# Mutating a nanobody against a PIN domain nuclease

Target, the PIN domain nuclease of a toxin-antitoxin system from *Asticcacaulis taihuensis*: MSAILDASAILALLLKEPGSEMVATWLGEAAISSVNMAEVYSKCADRGLDPSDVKGLFAGLGVEVLSFSDRHAMVTGQLRAQTRSQGLSLGDRACLATGMVEKRRVITADRVWLTLGLDIEITSIR

Starting binder, a 114-residue nanobody: QVQLVESGGGLVQAGGSLRLSCAASGSISSFNIIGWYRQAPGKQRELVAAIILGRLEIYADSVKGRFTLSRDNAKNTVYLQMNSLKPEDTAVYYCNVIYGQSYWGQGTQVTVSS

Computed backbone of the complex, before any changes:
Amino acid sequence: MSAILDASAILALLLKEPGSEMVATWLGEAAISSVNMAEVYSKCADRGLDPSDVKGLFAGLGVEVLSFSDRHAMVTGQLRAQTRSQGLSLGDRACLATGMVEKRRVITADRVWLTLGLDIEITSIR
Amino acid sequence: QVQLVESGGGLVQAGGSLRLSCAASGSISSFNIIGWYRQAPGKQRELVAAIILGRLEIYADSVKGRFTLSRDNAKNTVYLQMNSLKPEDTAVYYCNVIYGQSYWGQGTQVTVSS
Repeated sequence: MSAILDASAILALLLKEPGSEMVATWLGEAAISSVNMAEVYSKCADRGLDPSDVKGLFAGLGVEVLSFSDRHAMVTGQLRAQTRSQGLSLGDRACLATGMVEKRRVITADRVWLTLGLDIEITSIR
Repeated sequence: QVQLVESGGGLVQAGGSLRLSCAASGSISSFNIIGWYRQAPGKQRELVAAIILGRLEIYADSVKGRFTLSRDNAKNTVYLQMNSLKPEDTAVYYCNVIYGQSYWGQGTQVTVSS
């Protein structure tokens, strides 16, 4: 498993936004935090796609959904100071924390993450 | 707006075959995801098979080796070839497209008698 996807990367795939083809190249080696998957489910529901249908789709694609542990939560909190000025949400920090804890690169559609100076590899899909 | 019309459902004996069709009002090569779901009475709808970004085919474990997706881009139609049908395959089958948002057909009934 070589990459952690944030919600923006997954949504780019589902909505065929710029960068969706790059996301597709990671799918067989990808995981996503359950916190970020909750964001994905919410956005899909807004567009008339029931979360249970979305779950089946991602299981078929082989994207692993990782439980959000206390260790992930602690790192999420520790990231607050480094990310406050860029306005990263709790969900954004949960994704980054998951990448740090799991020692895997993070894939995002948000170029601001490239400026954070964190000790993890971050790839922007657009 | 995408309109989807399923056809090809019916009654078939176990071991038999059916081919479902989903005719779309738009170019199927443009769709992000196009696929088939099914819902048996009293059960939650489940994914059967899908094509992602026009090339990544996925199948539910329960249908692998028996069901095959295909498409005809000129006719804007996606097919689900269902072989070696089992009574457990009895359900209403729905075509689904994701293209900015989710679109559903009205469904076609498949009934597999033992």

The site was largely helical and rich in leucine. Target L13 to K16, S20 and E21 met the binder's CDR1 and CDR2 loops, while target L57, G60 and L61 lay against binder isoleucines. CDR3 reached target R47 and L49, and the framework gathered around target D53. Numbering is sequential along each chain and follows no antibody scheme.

All structures and binding effects described here were computed, not measured in a laboratory. Each trial mutated the parent sequence, meaning the best design so far, and only improvements were carried forward.

## 1. F31L

The F31L variant was predicted to bind about as well as the parent sequence and was not kept. In CDR1, F31 had only grazed target K16, and leucine made no lasting contact. Binder N32 shifted a hydrogen bond from the backbone of target L15 to that of L13.

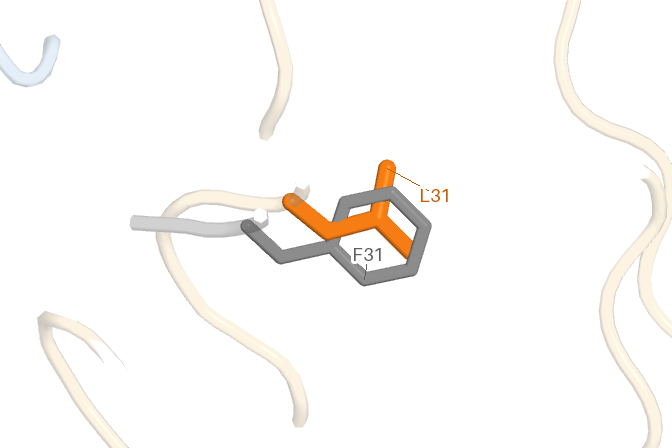
F31L, with no target residue near enough to draw; close-ups show old side chains in gray, new ones in orange and target residues in blue. In every panel, a dashed line is a polar contact in that particular model; the text counts only contacts that most of the models share.

## 2. I58L

For I58L, predicted binding deteriorated sharply relative to the parent sequence. In CDR2, I58 had rested against target L57, G60 and L61, but the variant could not be placed reliably. Because leucine and isoleucine are isomers, the position of the branch probably mattered.

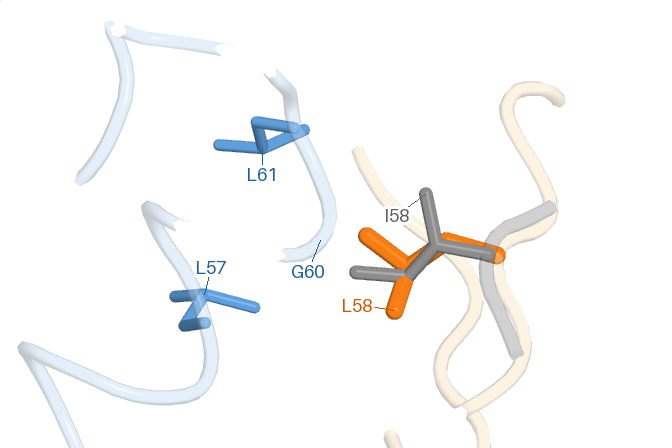
I58L beside target L57, G60 and L61.

## 3. I34M+R55G+Q101R

As modelled, I34M+R55G+Q101R bound far less tightly than the parent sequence. Glycine removed the CDR2 side chain that formed a salt bridge with target E21. Binder I34 had made no stable contact, and Q101 had only brushed target R47. No dependable complex emerged, and no single mutation could be blamed.

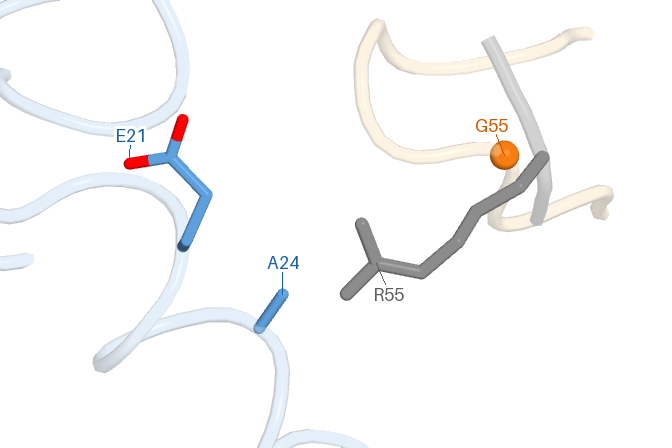
R55G beside target E21 and A24.

## 4. R55V+L56I+G100V

R55V+L56I+G100V was expected to weaken binding. Binder V55 lost the salt bridge to target E21, and I56 grazed target L27 but no longer A24. In CDR3, V100 gained a backbone hydrogen bond to target R47, apparently too little to compensate.

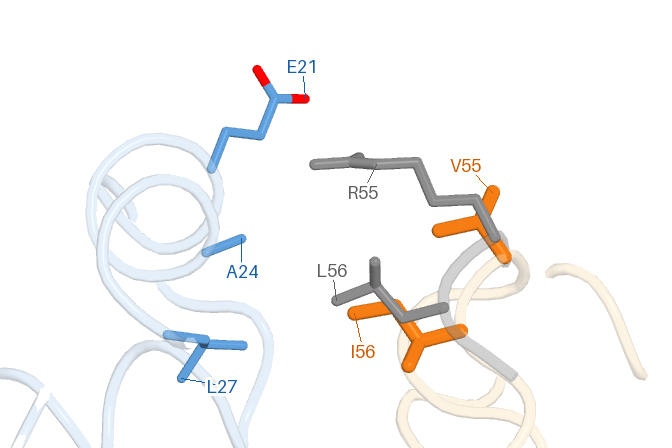
R55V and L56I beside target E21, A24 and L27.

## 5. R55M

Applied to the parent sequence, R55M disfavored predicted binding. Methionine is long but uncharged and could not pair with target E21, suggesting that the charge was useful. Contacts shifted elsewhere too, and binder S102 lost its backbone hydrogen bond with target R47.

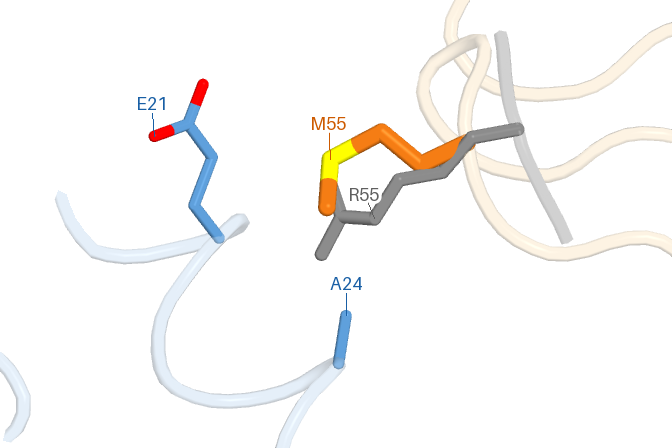
R55M beside target E21 and A24.

## 6. S30Y+N32W+G100Q

The S30Y+N32W+G100Q variant was predicted to bind far worse. Binder S30 had made a backbone hydrogen bond to target K16, N32 had bonded to the backbone of target L14 and L15, and G100 had skimmed target L15 and R47. The variant had no reliable placement, perhaps because the larger side chains crowded this stretch.

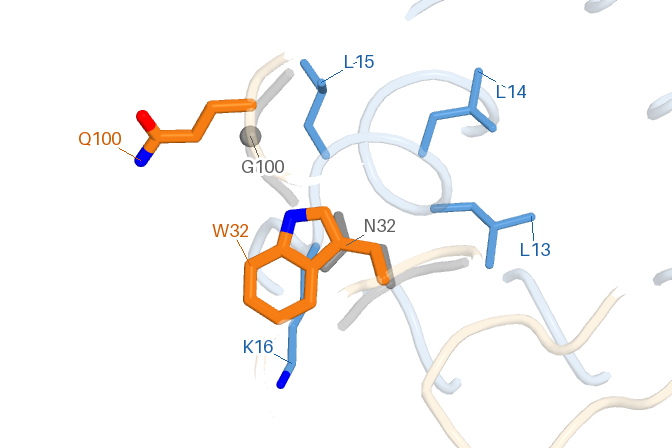
N32W and G100Q beside target L13 to K16.

## 7. R55K

With R55K, computed binding deteriorated. Lysine preserved the salt bridge with target E21, although binder S102 again lost its bond with target R47. Positive charge alone therefore seemed insufficient, and arginine's longer reach or flat guanidinium group may have suited the site.

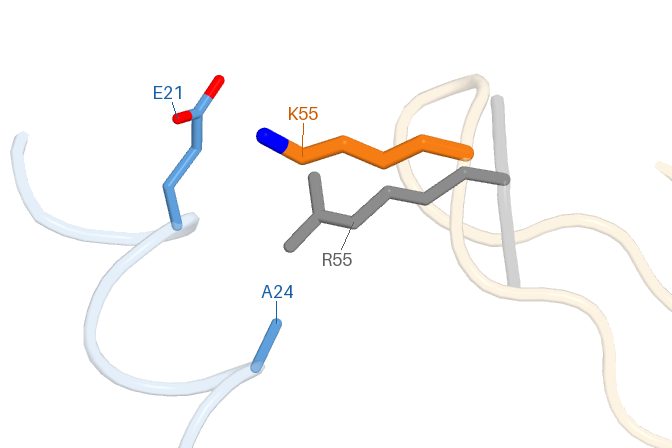
R55K beside target E21 and A24.

## 8. L56V

Taken alone, L56V gave looser modelled binding than the parent sequence. In CDR2, L56 had lightly touched target A24 and L27, which the shorter valine no longer steadily reached. Binder N32 also traded its hydrogen bonds to target L14 and L15 for bonding to L13, so the effect may have spread across the interface.

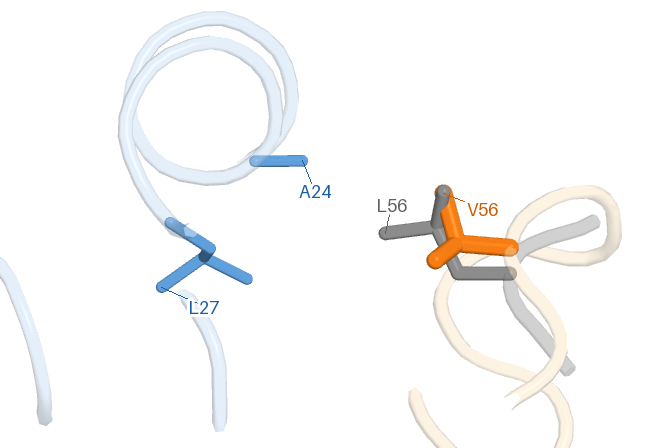
L56V beside target A24 and L27.

## 9. L53F

L53F was expected to weaken binding greatly. In CDR2, L53 had nestled among target L13, S20 and E21, whereas the variant yielded no convincing complex. A rigid phenyl ring probably fitted that space poorly.

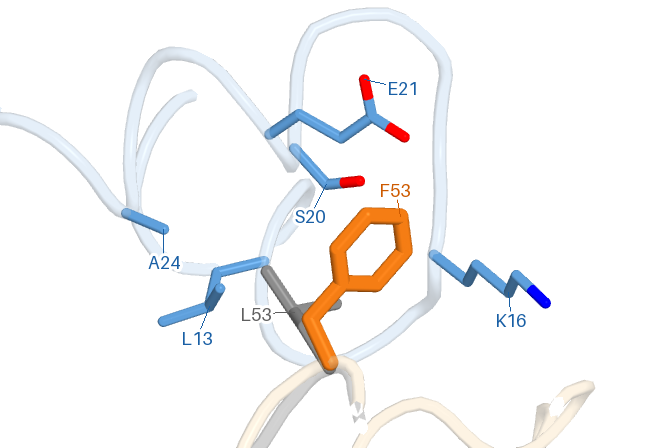
L53F beside target L13, K16, S20 and E21.

## 10. N32F+L53T+I58L

Applied together, N32F+L53T+I58L strongly disfavored predicted binding. The mutations removed the hydrogen-bonding amide of binder N32, shortened the side chain facing target L13 and repeated I58L, already damaging alone. The bound arrangement was too uncertain to separate their effects.

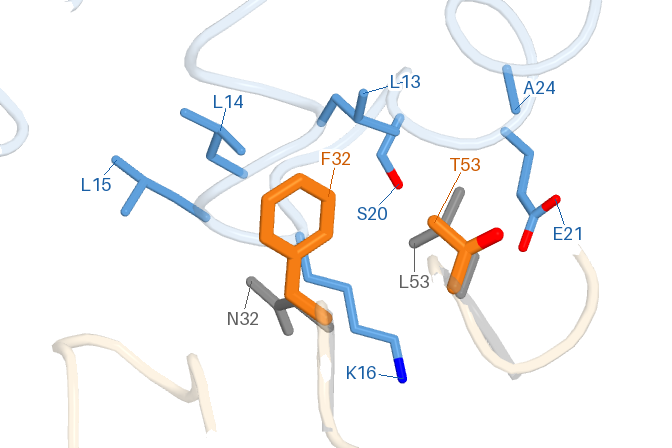
N32F and L53T, overlaid on the parent's pose, beside target L13 to K16, S20 and E21.

## 11. S30G+N32V+A50L

The S30G+N32V+A50L variant bound much worse in the prediction. Valine could not reproduce the side-chain hydrogen bonds of binder N32. Glycine may have loosened CDR1 near target K16, and leucine added bulk where A50 had just reached target L57. No trustworthy complex was available to test these explanations.

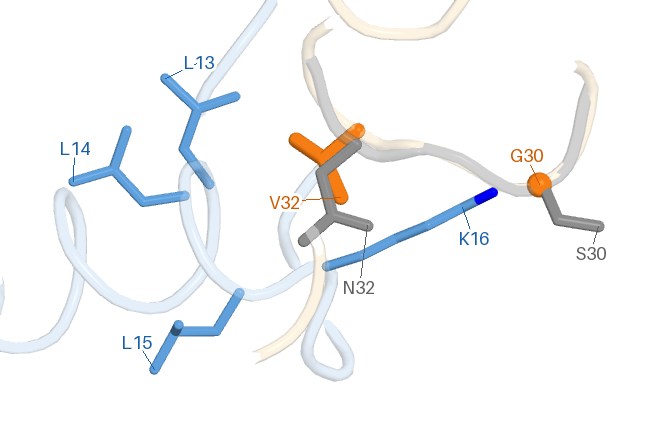
S30G and N32V, overlaid on the parent's pose, beside target L13 to K16.

## 12. N32A+I58V+Y99L

With N32A+I58V+Y99L, predicted binding improved, and this variant became the parent sequence. Binder A32 gave up asparagine's hydrogen bonds, while V58, still branched at the beta carbon, kept target G60 and L61 but lost L57. In CDR3, L99 packed against target L15 and K16, where tyrosine had made no lasting contact.

Binder G100 gained a backbone-to-backbone hydrogen bond with target L14, while S102 lost its bond with target R47. The smaller residue 32 may have let CDR3 approach, but no mutation could be credited individually.

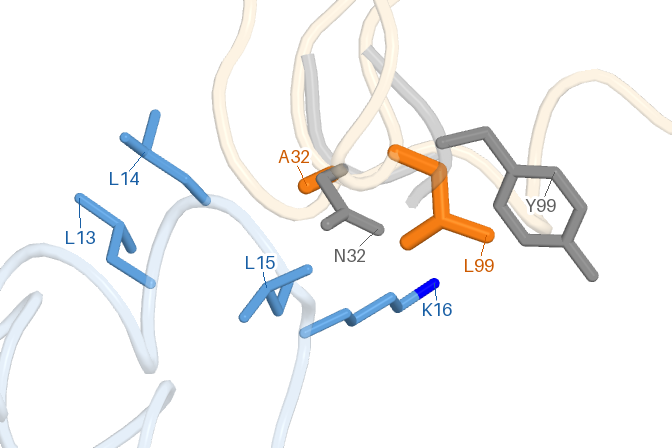
N32A and Y99L beside target L13 to K16.

## 13. S29R+F31H+L99I

As modelled, S29R+F31H+L99I bound far less tightly than the new parent sequence. Binder R29 lost the backbone hydrogen bond that serine had made to target K16, which H31 still grazed. Binder I99 lost the packing against target L15 and K16, and G100 its bond with target L14. New hydrophobic contacts from binder I33 and I52 apparently did not compensate.

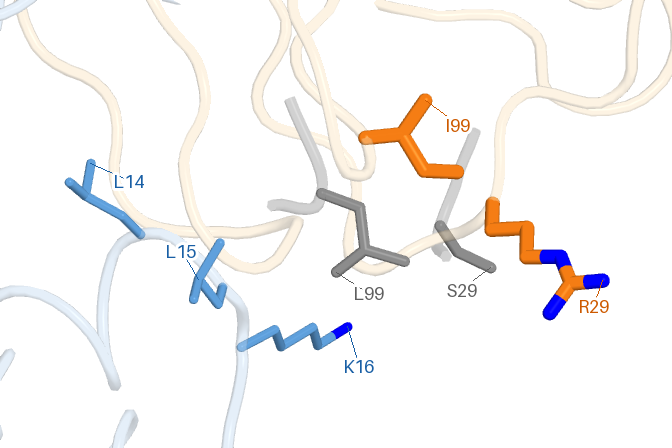
S29R and L99I beside target L14, L15 and K16.

## 14. F31H

F31H alone was expected to weaken binding severely. Both rings merely brushed target K16, so direct contacts did not explain the result. However, binder L99 lost target L15 and G100 lost its bond with target L14, suggesting an indirect effect on CDR3.

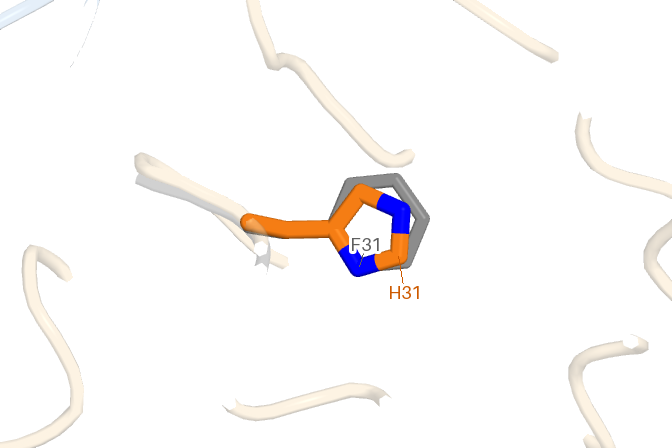
F31H, with no target residue near enough to draw.

## 15. F31E+L53H+S102M

Applied to the parent sequence, F31E+L53H+S102M was neutral for predicted binding and was not kept. Binder E31 lay against the oppositely charged target K16, H53 exchanged much of leucine's packing for a hydrogen bond to the backbone of target L13, and M102 reached target D53 as well as L49. Binder S29 and L99 lost their contacts, so gains and losses may have cancelled.

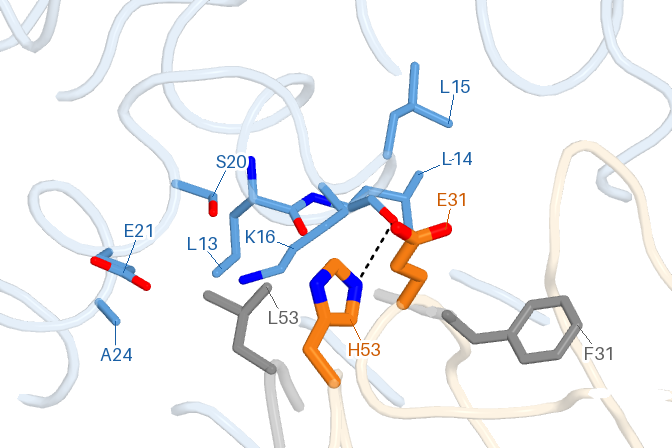
F31E and L53H beside target L13 to K16, S20 and E21.

## 16. S30D+L99E+Q101R

The S30D+L99E+Q101R variant was predicted to bind worse. Binder D30 gained a backbone hydrogen bond to target K16, and R101 only skimmed target R47, as glutamine had. Binder E99 made no stable contact, and G100 lost its bond with target L14. Glutamate was probably a poor match for the nonpolar surface that leucine had covered.

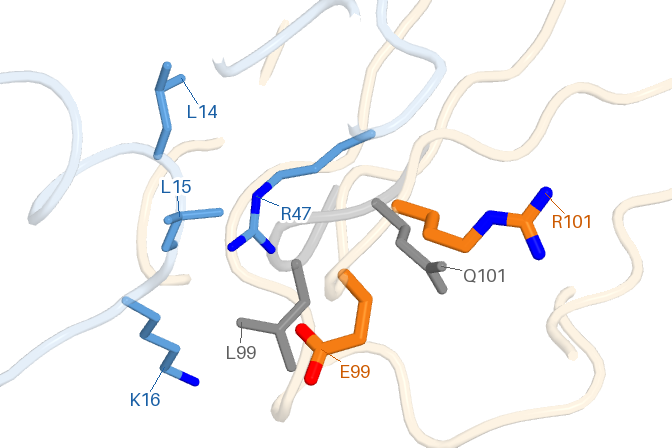
L99E and Q101R beside target L14, L15, K16 and R47.

## 17. I33V

With I33V, computed binding improved, and the mutation joined the parent sequence. This CDR1 residue packed against target L57 both before and after, so the contacts did not explain the gain. Valine, one carbon smaller, may simply have fitted with less strain.

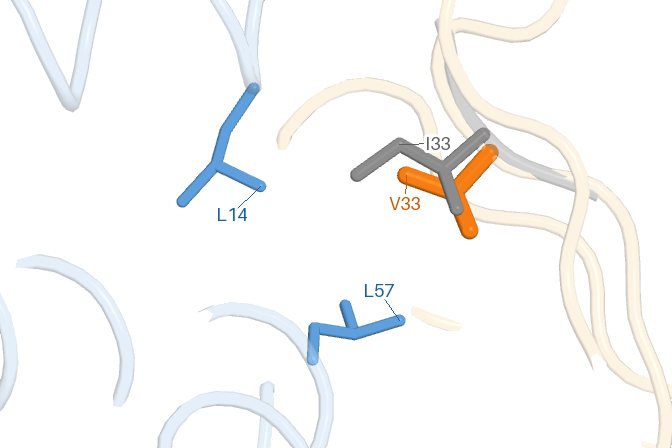
I33V beside target L14 and L57.

## 18. A32I

Taken alone, A32I gave much looser modelled binding than the parent sequence. Alanine had rested against target L14, and isoleucine also reached L15 and K16. Yet binder S29 lost its bond to target K16, while I52 and L53 lost target L13 and S20, respectively. The added bulk probably displaced its neighbors.

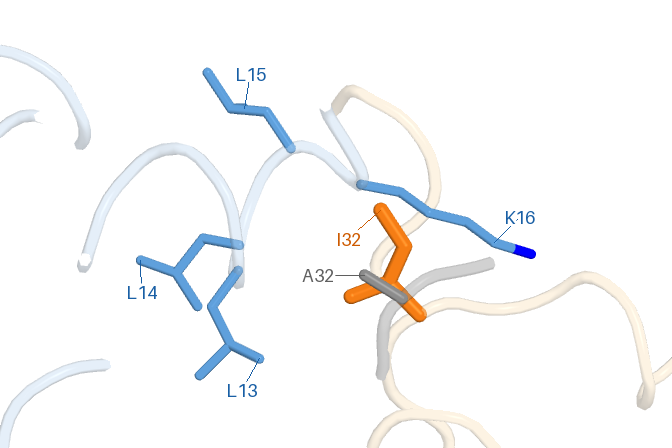
A32I beside target L13 to K16.

## 19. L53W

L53W was expected to weaken binding greatly. Tryptophan retained leucine's packing partners and added a hydrogen bond to the backbone of target L13, and binder G100 bonded to target R47. However, binder A32, I52 and L99 lost target L14, L13 and L15, respectively. The large ring may have wedged these surfaces apart.

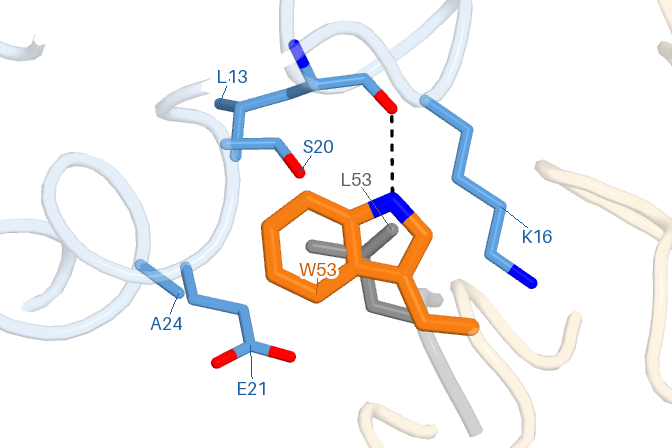
L53W beside target L13, K16, S20 and E21.

## What the target wants from a binder

The best design carried N32A+I33V+I58V+Y99L. Its interface was modelled with confidence, and it was predicted to bind far better than the starting nanobody.

Final sequence: QVQLVESGGGLVQAGGSLRLSCAASGSISSFAVIGWYRQAPGKQRELVAAIILGRLEVYADSVKGRFTLSRDNAKNTVYLQMNSLKPEDTAVYYCNVILGQSYWGQGTQVTVSS

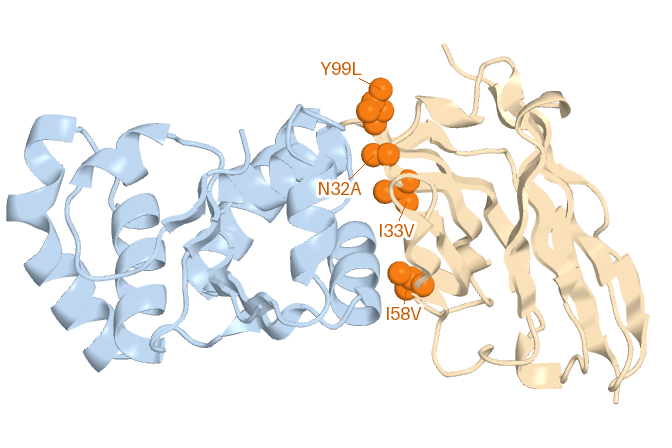
The final complex, with the target pale blue, the binder pale orange and the side chains of N32A+I33V+I58V+Y99L as orange spheres.

The predictions favored compact aliphatic side chains against this leucine-rich site. Around target L13 to K16, that meant a small alanine at binder position 32 and leucines at 53 and 99, supported by backbone hydrogen bonds from S29 and G100. Against target L57, G60 and L61, it meant the beta-branched binder residues V33, I52 and V58.

Framework Y37, R45 and W104 met target D53 through hydrogen bonding, charge and packing, while binder L47 and I98 covered target L57 and L49. These positions, like I52, were never varied. The predictions also favored keeping binder L56 and R55, although the arginine's salt bridge was not among the final contacts.

As single changes to the binder, they disfavored isoleucine at 32, phenylalanine or tryptophan at 53, leucine at 58 and histidine at 31. Overall, they favored side chains that left neighboring contacts intact over larger ones that gained contacts at their neighbors' expense.